# Side-chain changes in a minibinder against a DUF1797 family protein

The surface covered by the binder, on a DUF1797 family protein from Bacillaceae, comprised an exposed β-strand, the loops at either end and parts of the neighbouring helices. The 70-residue minibinder paired its first strand with that target strand and laid its helix alongside. All structures and changes in binding described here came from computation, and none was measured.

Target sequence: MEFAKIRHLAEELKEVPYIGSDVTHVFKLEDRKLLSLKYSRDLKLFQVTRIEGQIVTDYTQAEQAAAEIQYVLESYSEK

Starting binder: GNSLELNGKPLELEIEVTAPEEEAADAAAFGQERAERTAALSDAKKVTITLTVTRDGNGWRFRYRVRFEN

This is the structural model for those sequences.
């Protein structure tokens, strides 16, 4: 998966206009949830959750979040 | 490698939007627009969007599944 497309998906999360709404992107392979990505407007951080282990990592920039997502997805594609 | 594919296996992106009752219609419209924009990022021969709506407390959860197939 191309880095630029993942970065674009991350940037789009900053466009959520509604205070009471929450938006999350979940990346799945063969019905298996691998990652979720959200943007916390309160914290001004992208949060990437590795579903296995429930590991949450925060990033200030979309590029950083996209890089982790690409790394994880590539690790699954190599198997 | 291939756009939105993972080692030849179909990759699926799920967009979950949760909203309170008073924002539900706007949130559904927003989620649909996001799903369509996400589908447009792919060079796949077929892209399918499936919507599931469930009650979430005093609000709603809209789940858009964007599936990419070659």
């Amino acid at each position: 998966m191309e880095f630029a497309k993942i970065r674009h998906l991350a940037e789009e999360l900053k466009e959520v206009p509604y205070i009471g709404s929450d938006v999350t992107h979940v990346f799945k392979l063969e019905d298996r949830k691998l990652l979720s990505l959200k943007y916390s407007r309160d914290l001004k951080l992208f949060q990437v959750t590795r579903i296995e282990g429930q590991i949450v990592t925060d990033y200030t920039q979309a590029e950083q979040a996209a890089a982790e997502i690409q790394y994880v997805l590539e690790s699954y594609s190599e198997k | 490698g291939n756009s939105l594919e993972l080692n030849g296996k179909p990759l699926e992106l799920e967009i979950e939007v949760t909203a309170p009752e008073e924002e539900a219609a706007d949130a559904a419209a927003f989620g649909q627009e996001r799903a369509e924009r996400t589908a447009a990022l792919s060079d796949a021969k077929k892209v399918t969007i499936t919507l599931t709506v469930t009650r979430d407390g005093n609000g709603w959860r809209f789940r858009y599944r964007v599936r990419f197939e070659n």

Each mutant was compared with the parent sequence, meaning the best design up to that point. Residues belong to the binder unless assigned to the target.

## Leu41Phe and Asp43Leu

Phenylalanine in place of Leu41, with leucine in place of Asp43, was predicted to impair binding. Helical Leu41 had rested against target His8 and Leu9, while Asp43 only grazed target Lys5. The mutant could not be placed reliably, so crowding by the ring remained a conjecture.

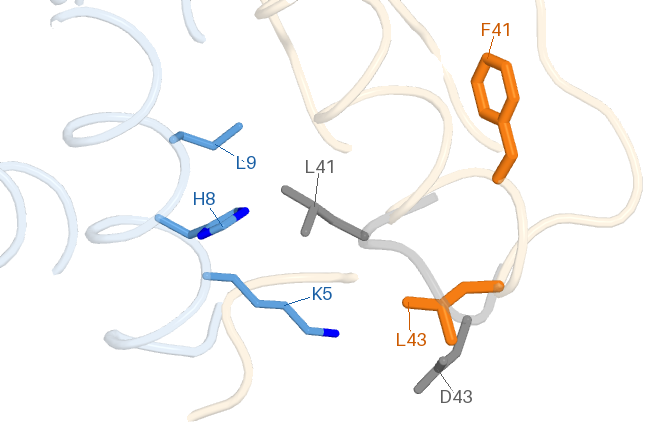
Phe41 and Leu43 overlaid on the parent pose near target Lys5, His8 and Leu9, with old side chains gray, new ones orange and target residues blue. Each close-up shows one of several predicted models, with close polar atoms joined by dashes; the description keeps to bonds found in a majority of the models.

## Glu14Tyr and Ile15Asn

Computed binding fell sharply with tyrosine in place of Glu14 and asparagine in place of Ile15. In the paired strand, Glu14 had formed a salt bridge with target Lys28, and Ile15 had packed against target His25. No dependable complex emerged, plausibly because a charge pair and a hydrophobic contact were removed together.

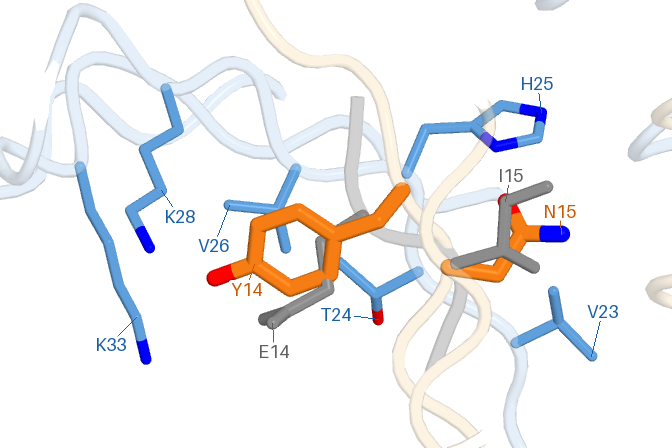
Tyr14 and Asn15 with target His25, Val26 and Lys28.

## Lys9Leu and Val17Lys

A mutant with leucine in place of Lys9 and lysine in place of Val17 was predicted to bind far more weakly. Its placement was uncertain, but leucine could not keep the loop's salt bridge to target Glu30, and lysine brought charge where Val17 had met the nonpolar target Val23.

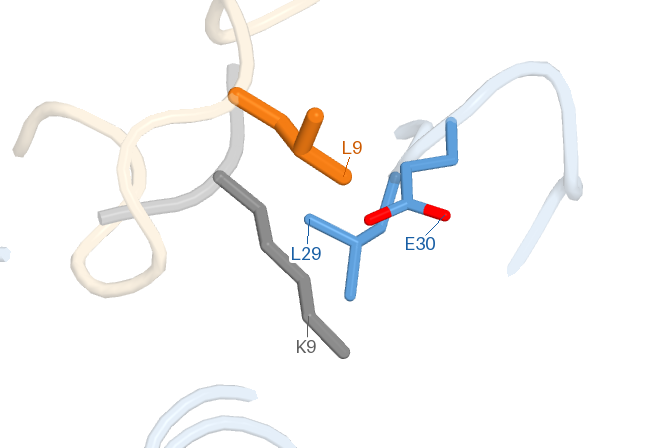
Leu9 overlaid on the parent pose beside target Leu29 and Glu30.

## Glu12Phe and Glu14Lys

Phenylalanine in place of Glu12 and lysine in place of Glu14 greatly lowered computed binding. Both strand glutamates had formed salt bridges with target Lys28. Removing them and adding a positive charge probably turned attraction into repulsion, although no reliable structure showed this.

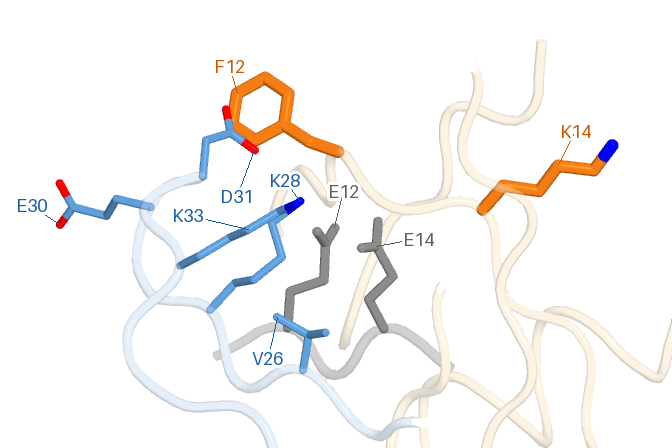
Phe12 and Lys14 overlaid on the parent pose around target Lys28.

## Leu6Thr and Asp26Met

With threonine in place of Leu6 and methionine in place of Asp26, computed binding went down. Loop residue Leu6 had nestled among target Leu29, Leu73 and Ser77, and helical Asp26 had touched target Tyr18. The smaller, polar threonine may have suited the leucines poorly, but the mutant's position was unresolved.

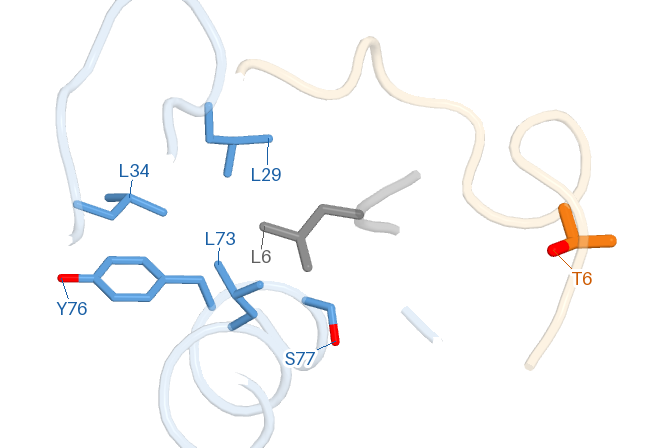
Thr6 overlaid on the parent pose near target Leu29, Leu73 and Ser77.

## Leu4Asp and Leu13Trp

Aspartate in place of Leu4 and tryptophan in place of Leu13 left predicted binding about the same, and neither was kept. Loop position 4 lost target Met1. On the strand, Trp13 gained that methionine, retained target Leu9 and Phe27, and gave up target His25, so gains and losses may have cancelled.

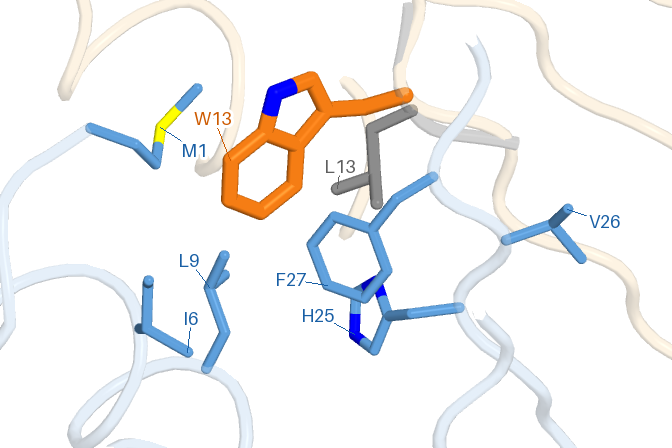
Trp13 among target Met1, Leu9, His25 and Phe27.

## Glu16Leu and Phe30Trp

Leucine in place of Glu16, with tryptophan in place of Phe30, was predicted to improve binding. Leu16 preserved the strand's backbone hydrogen bond to target Thr24 and added packing against target Val26. On the helix, Trp30 kept target Val16, Pro17 and Val23 while exchanging target Glu15 for Tyr18. Either mutation could have helped by burying more nonpolar surface, and both entered the parent sequence.

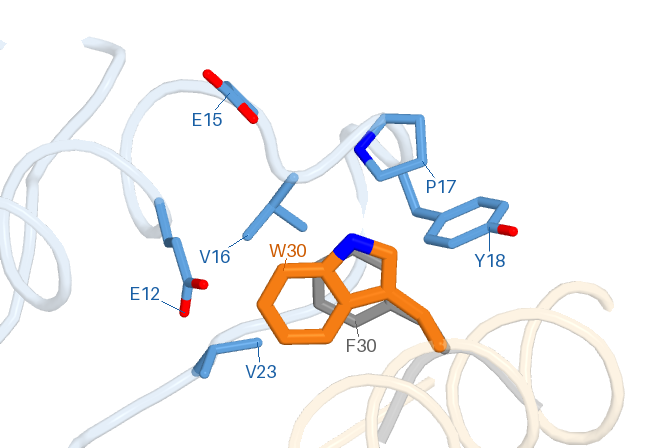
Trp30 beside target Val16, Pro17, Tyr18 and Val23.

## Leu16His and Thr18Arg

Histidine in place of Leu16, with arginine in place of Thr18, was predicted to impair binding severely. These positions had made backbone hydrogen bonds to target Thr24 and Asp22. No trustworthy arrangement was found, though histidine was probably a poorer partner than leucine for target Val26.

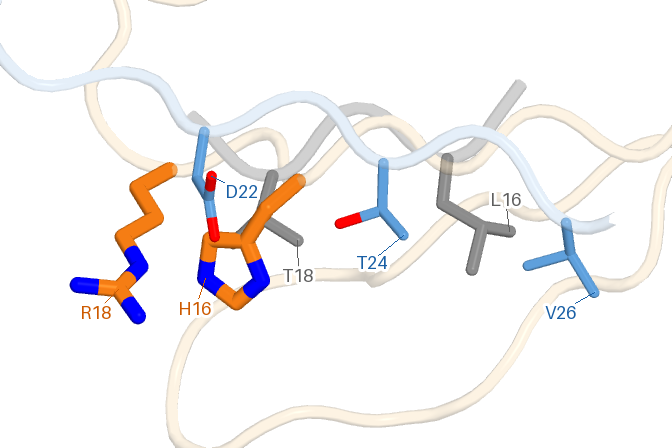
His16 and Arg18 overlaid on the parent pose along target Asp22, Thr24 and Val26.

## Ala27Val and Trp30Phe

The mutant carrying valine in place of Ala27 and phenylalanine in place of Trp30 was predicted to bind more weakly. Val27 made fuller contact with target Tyr18 and Ser21, but the smaller ring at position 30 lost target Tyr18 and Val23, and Glu23 lost target Gly20. This was consistent with a benefit from tryptophan, without isolating it.

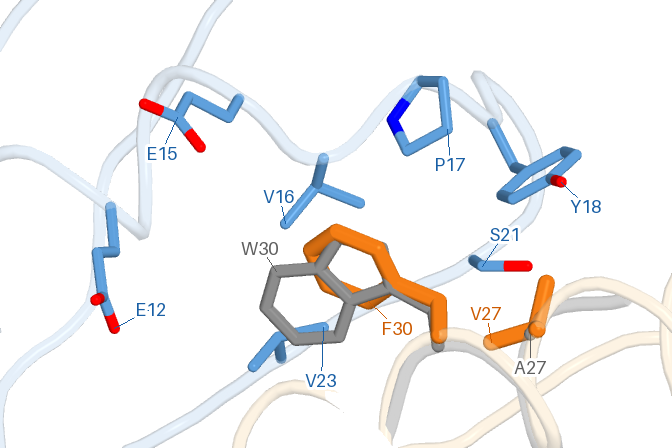
Val27 and Phe30 near target Val16, Pro17, Tyr18 and Ser21.

## Ile15Val and Arg63Phe

Computed binding declined with valine in place of Ile15 and phenylalanine in place of Arg63. Val15 still touched target His25, but its neighbours lost packing against target Leu9, His25 and Val26. Removing the third strand's like charge near target Lys33 apparently did not compensate.

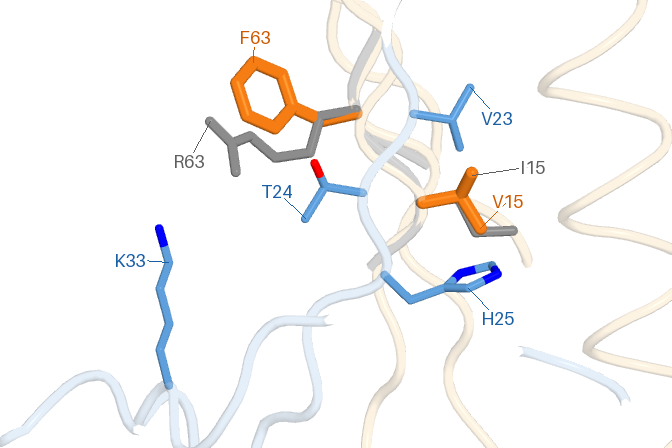
Val15 and Phe63 with target His25 and Lys33.

## Ser3Gln and Glu23Lys

Glutamine in place of Ser3 and lysine in place of Glu23 weakened predicted binding. Gln3 gained a backbone hydrogen bond to target Met1. On the helix, however, Lys23 kept only the contact with target Tyr18, and losing the glutamate's hydrogen bonds to target Gly20 and Ser21 probably cost more.

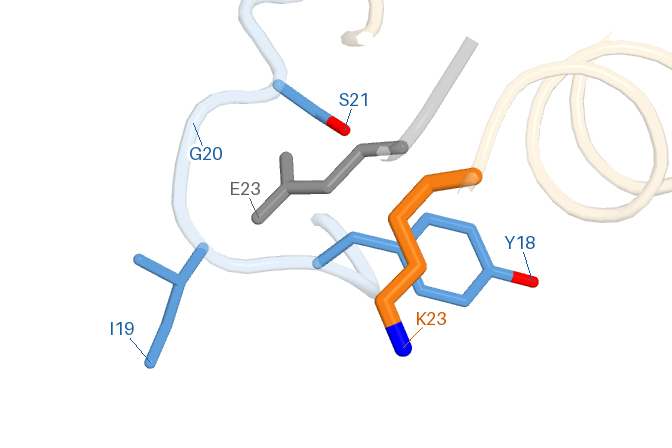
Lys23 beside target Tyr18, Gly20 and Ser21.

## Leu11Arg and Ala27Gly

With arginine in place of Leu11 and glycine in place of Ala27, computed binding dropped steeply. The binder shifted, positions 4 and 11 lost target Met1, and Trp30 lost target Val23. Neither new residue held a stable contact, and glycine may also have destabilized the helix.

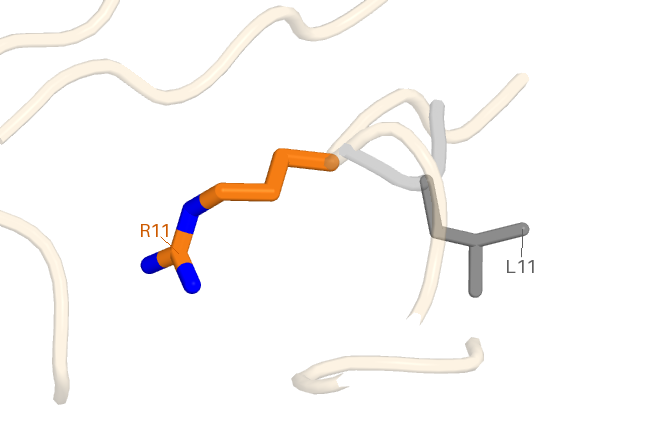
Arg11, with the parent binder overlaid on the mutant pose and no target residue near enough to draw.

## Pro10Arg and Leu11Gln

With arginine in place of Pro10 and glutamine in place of Leu11, computed binding went up. Unlike proline, arginine has a backbone NH to donate, and its new backbone hydrogen bonds with target Glu30 appeared to extend the strand pairing. Gln11 bonded to the backbone of target Met1 and packed against target Met1 and Leu29, contacts that Leu4 and Leu6 respectively gave up. Lys9 also reached target Ser77. Both mutations were carried forward.

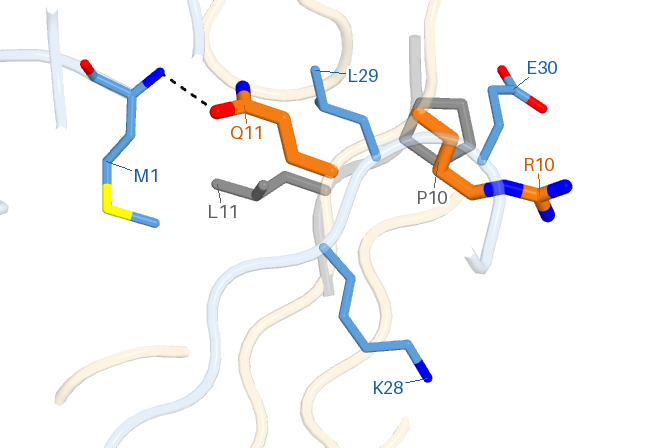
Arg10 and Gln11 with target Met1, Leu29 and Glu30.

## Arg10Pro and Ile15Leu

Proline in place of Arg10, with leucine in place of Ile15, was predicted to impair binding greatly. The backbone bonds to target Glu30 disappeared, as did the loop's hydrogen bonds to target Ser77. Leu15 kept target His25 and added target Val23, making proline the likelier cause, though leucine could have contributed.

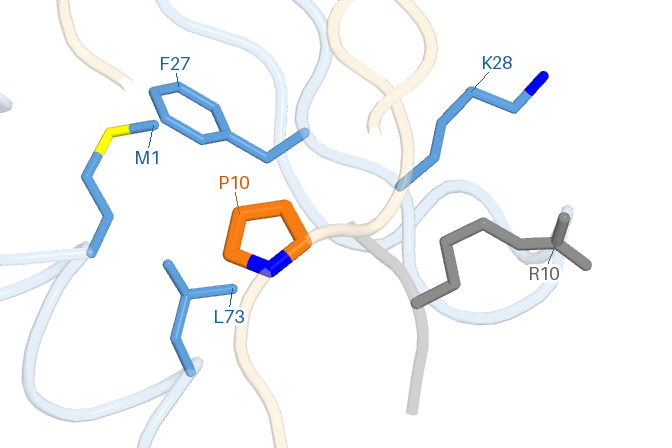
Pro10 near target Met1 and Lys28, with the parent binder overlaid on the mutant pose.

## Gly8Tyr and Glu14His

Much weaker binding was predicted for tyrosine in place of Gly8 and histidine in place of Glu14. His14 retained its backbone pairing but lost the salt bridge to target Lys28, and Tyr8 found no lasting partner. The binder moved, separating Leu6 from target Leu73, Glu74 and Ser77. The loop may have needed glycine's flexibility.

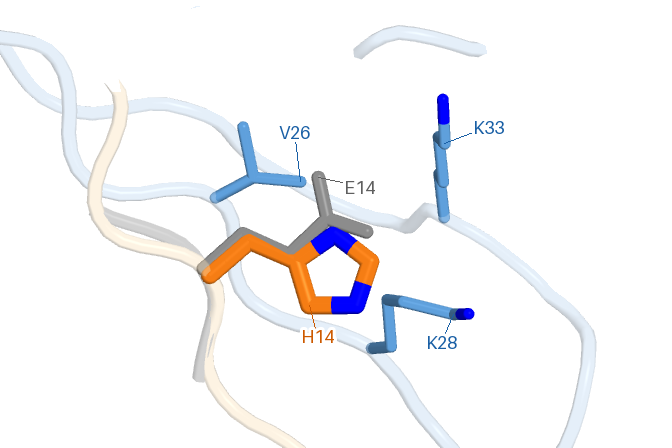
His14 with target Val26, Lys28 and Lys33.

## Val17His and Pro20Tyr

Histidine in place of Val17 and tyrosine in place of Pro20 sent computed binding far down. These strand positions had lain against target Val23 and Gly20. Two aromatic rings may have been too bulky there, but the modelled complex was too uncertain to tell.

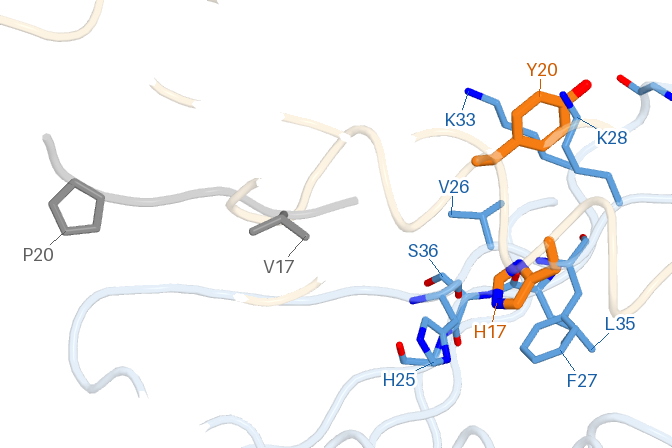
The His17 and Tyr20 mutant overlaid on the parent pose, with target His25, Val26 and Phe27 among the residues drawn.

## Ser3Trp and Ser42Pro

Predicted binding was essentially unchanged by tryptophan in place of Ser3 and proline in place of Ser42. Both loop serines had only brushed target Lys5. Trp3 gained packing against target Met1, perhaps offset by Arg37 losing its bonds to target His8 and Glu12. The parent sequence was retained.

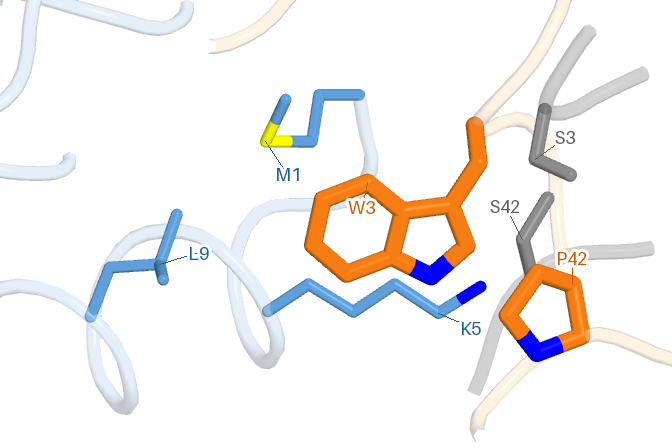
Trp3 and Pro42 with target Met1, Lys5 and Leu9.

## Leu6Trp and Arg34Tyr

The mutant with tryptophan in place of Leu6 and tyrosine in place of Arg34 was predicted to bind much more weakly. Trp6 reached target Met1 and Leu29, while Gln11 lost its packing against that methionine. Helical Tyr34 traded a salt bridge with target Glu12 for hydrogen bonds to target Leu9 and His25. Given these gains, the contacts did not readily explain so large a decline.

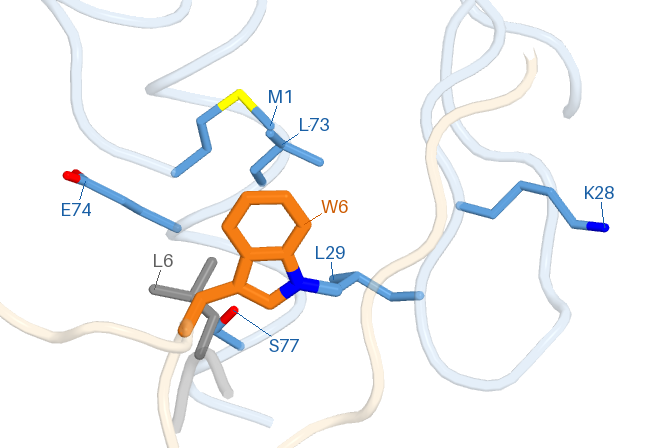
Trp6 among target Met1, Leu29, Leu73 and Ser77.

## Ala27Met and Leu41Glu

The mutant with methionine in place of Ala27 and glutamate in place of Leu41 was predicted to bind much more tightly. Alanine had touched only target Tyr18, whereas the long, flexible methionine spanned target Val16, Pro17, Tyr18 and Ser21, probably filling unused space. Further along the helix, Glu41 made a backbone hydrogen bond with target Lys5, which leucine had by then scarcely contacted. Arg10 also gained salt bridges to target Glu30 and Asp31, and Asp26 a hydrogen bond to target Tyr18. Both mutations were kept, their separate contributions unknown.

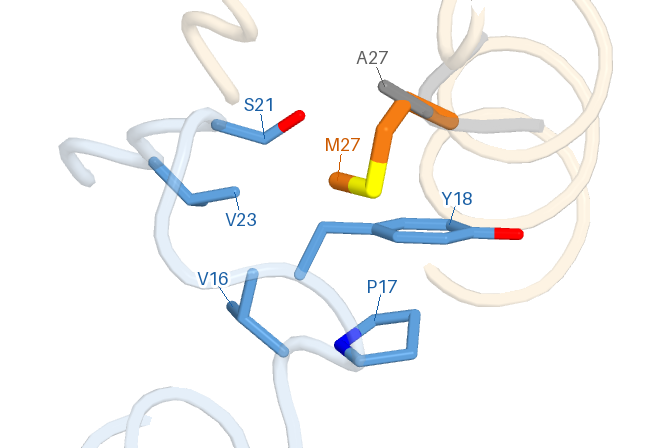
Met27 beside target Val16, Pro17, Tyr18 and Ser21.

## What the predictions favored

The best design combined Arg10, Gln11, Leu16, Met27, Trp30 and Glu41. It had a confidently modelled interface and was predicted to bind far more tightly than the starting binder.

Final binder: GNSLELNGKRQELEILVTAPEEEAADMAAWGQERAERTAAESDAKKVTITLTVTRDGNGWRFRYRVRFEN

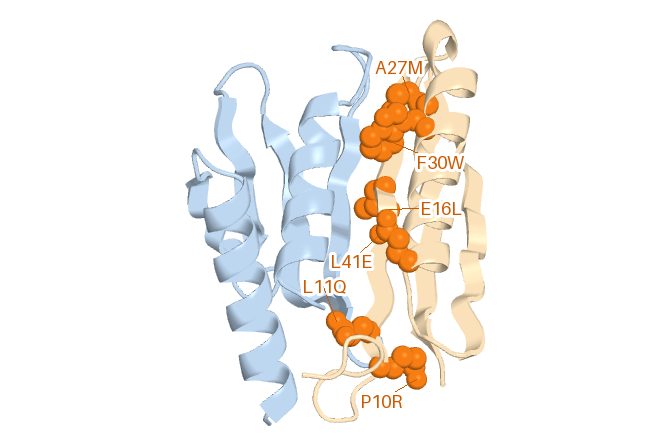
The final complex, with the target pale blue, the binder pale orange and the mutated side chains as orange spheres.

Because mutations came in pairs, preferences at single positions remained inferences. The predictions favored a strand whose positions 10, 12, 14, 16 and 18 paired with the target backbone from Glu30 to Asp22. This went with arginine at 10, glutamine at 11, glutamates at 12 and 14 facing target Lys28, and hydrophobic side chains at 13, 15 and 16, preferably isoleucine at 15.

On the helix, they favored large nonpolar residues at 27 and 30 against target Val16 and Pro17, a hydrogen-bond acceptor at 23, arginines at 34 and 37 near target Glu12 and Glu15, and glutamate at 41. In the loop, leucine at 6 suited the patch around target Leu73. The features to avoid, on this evidence, were proline at 10, loss of the negative charge at 14, bulky polar residues at 17, glycine at 27, and threonine or tryptophan at 6.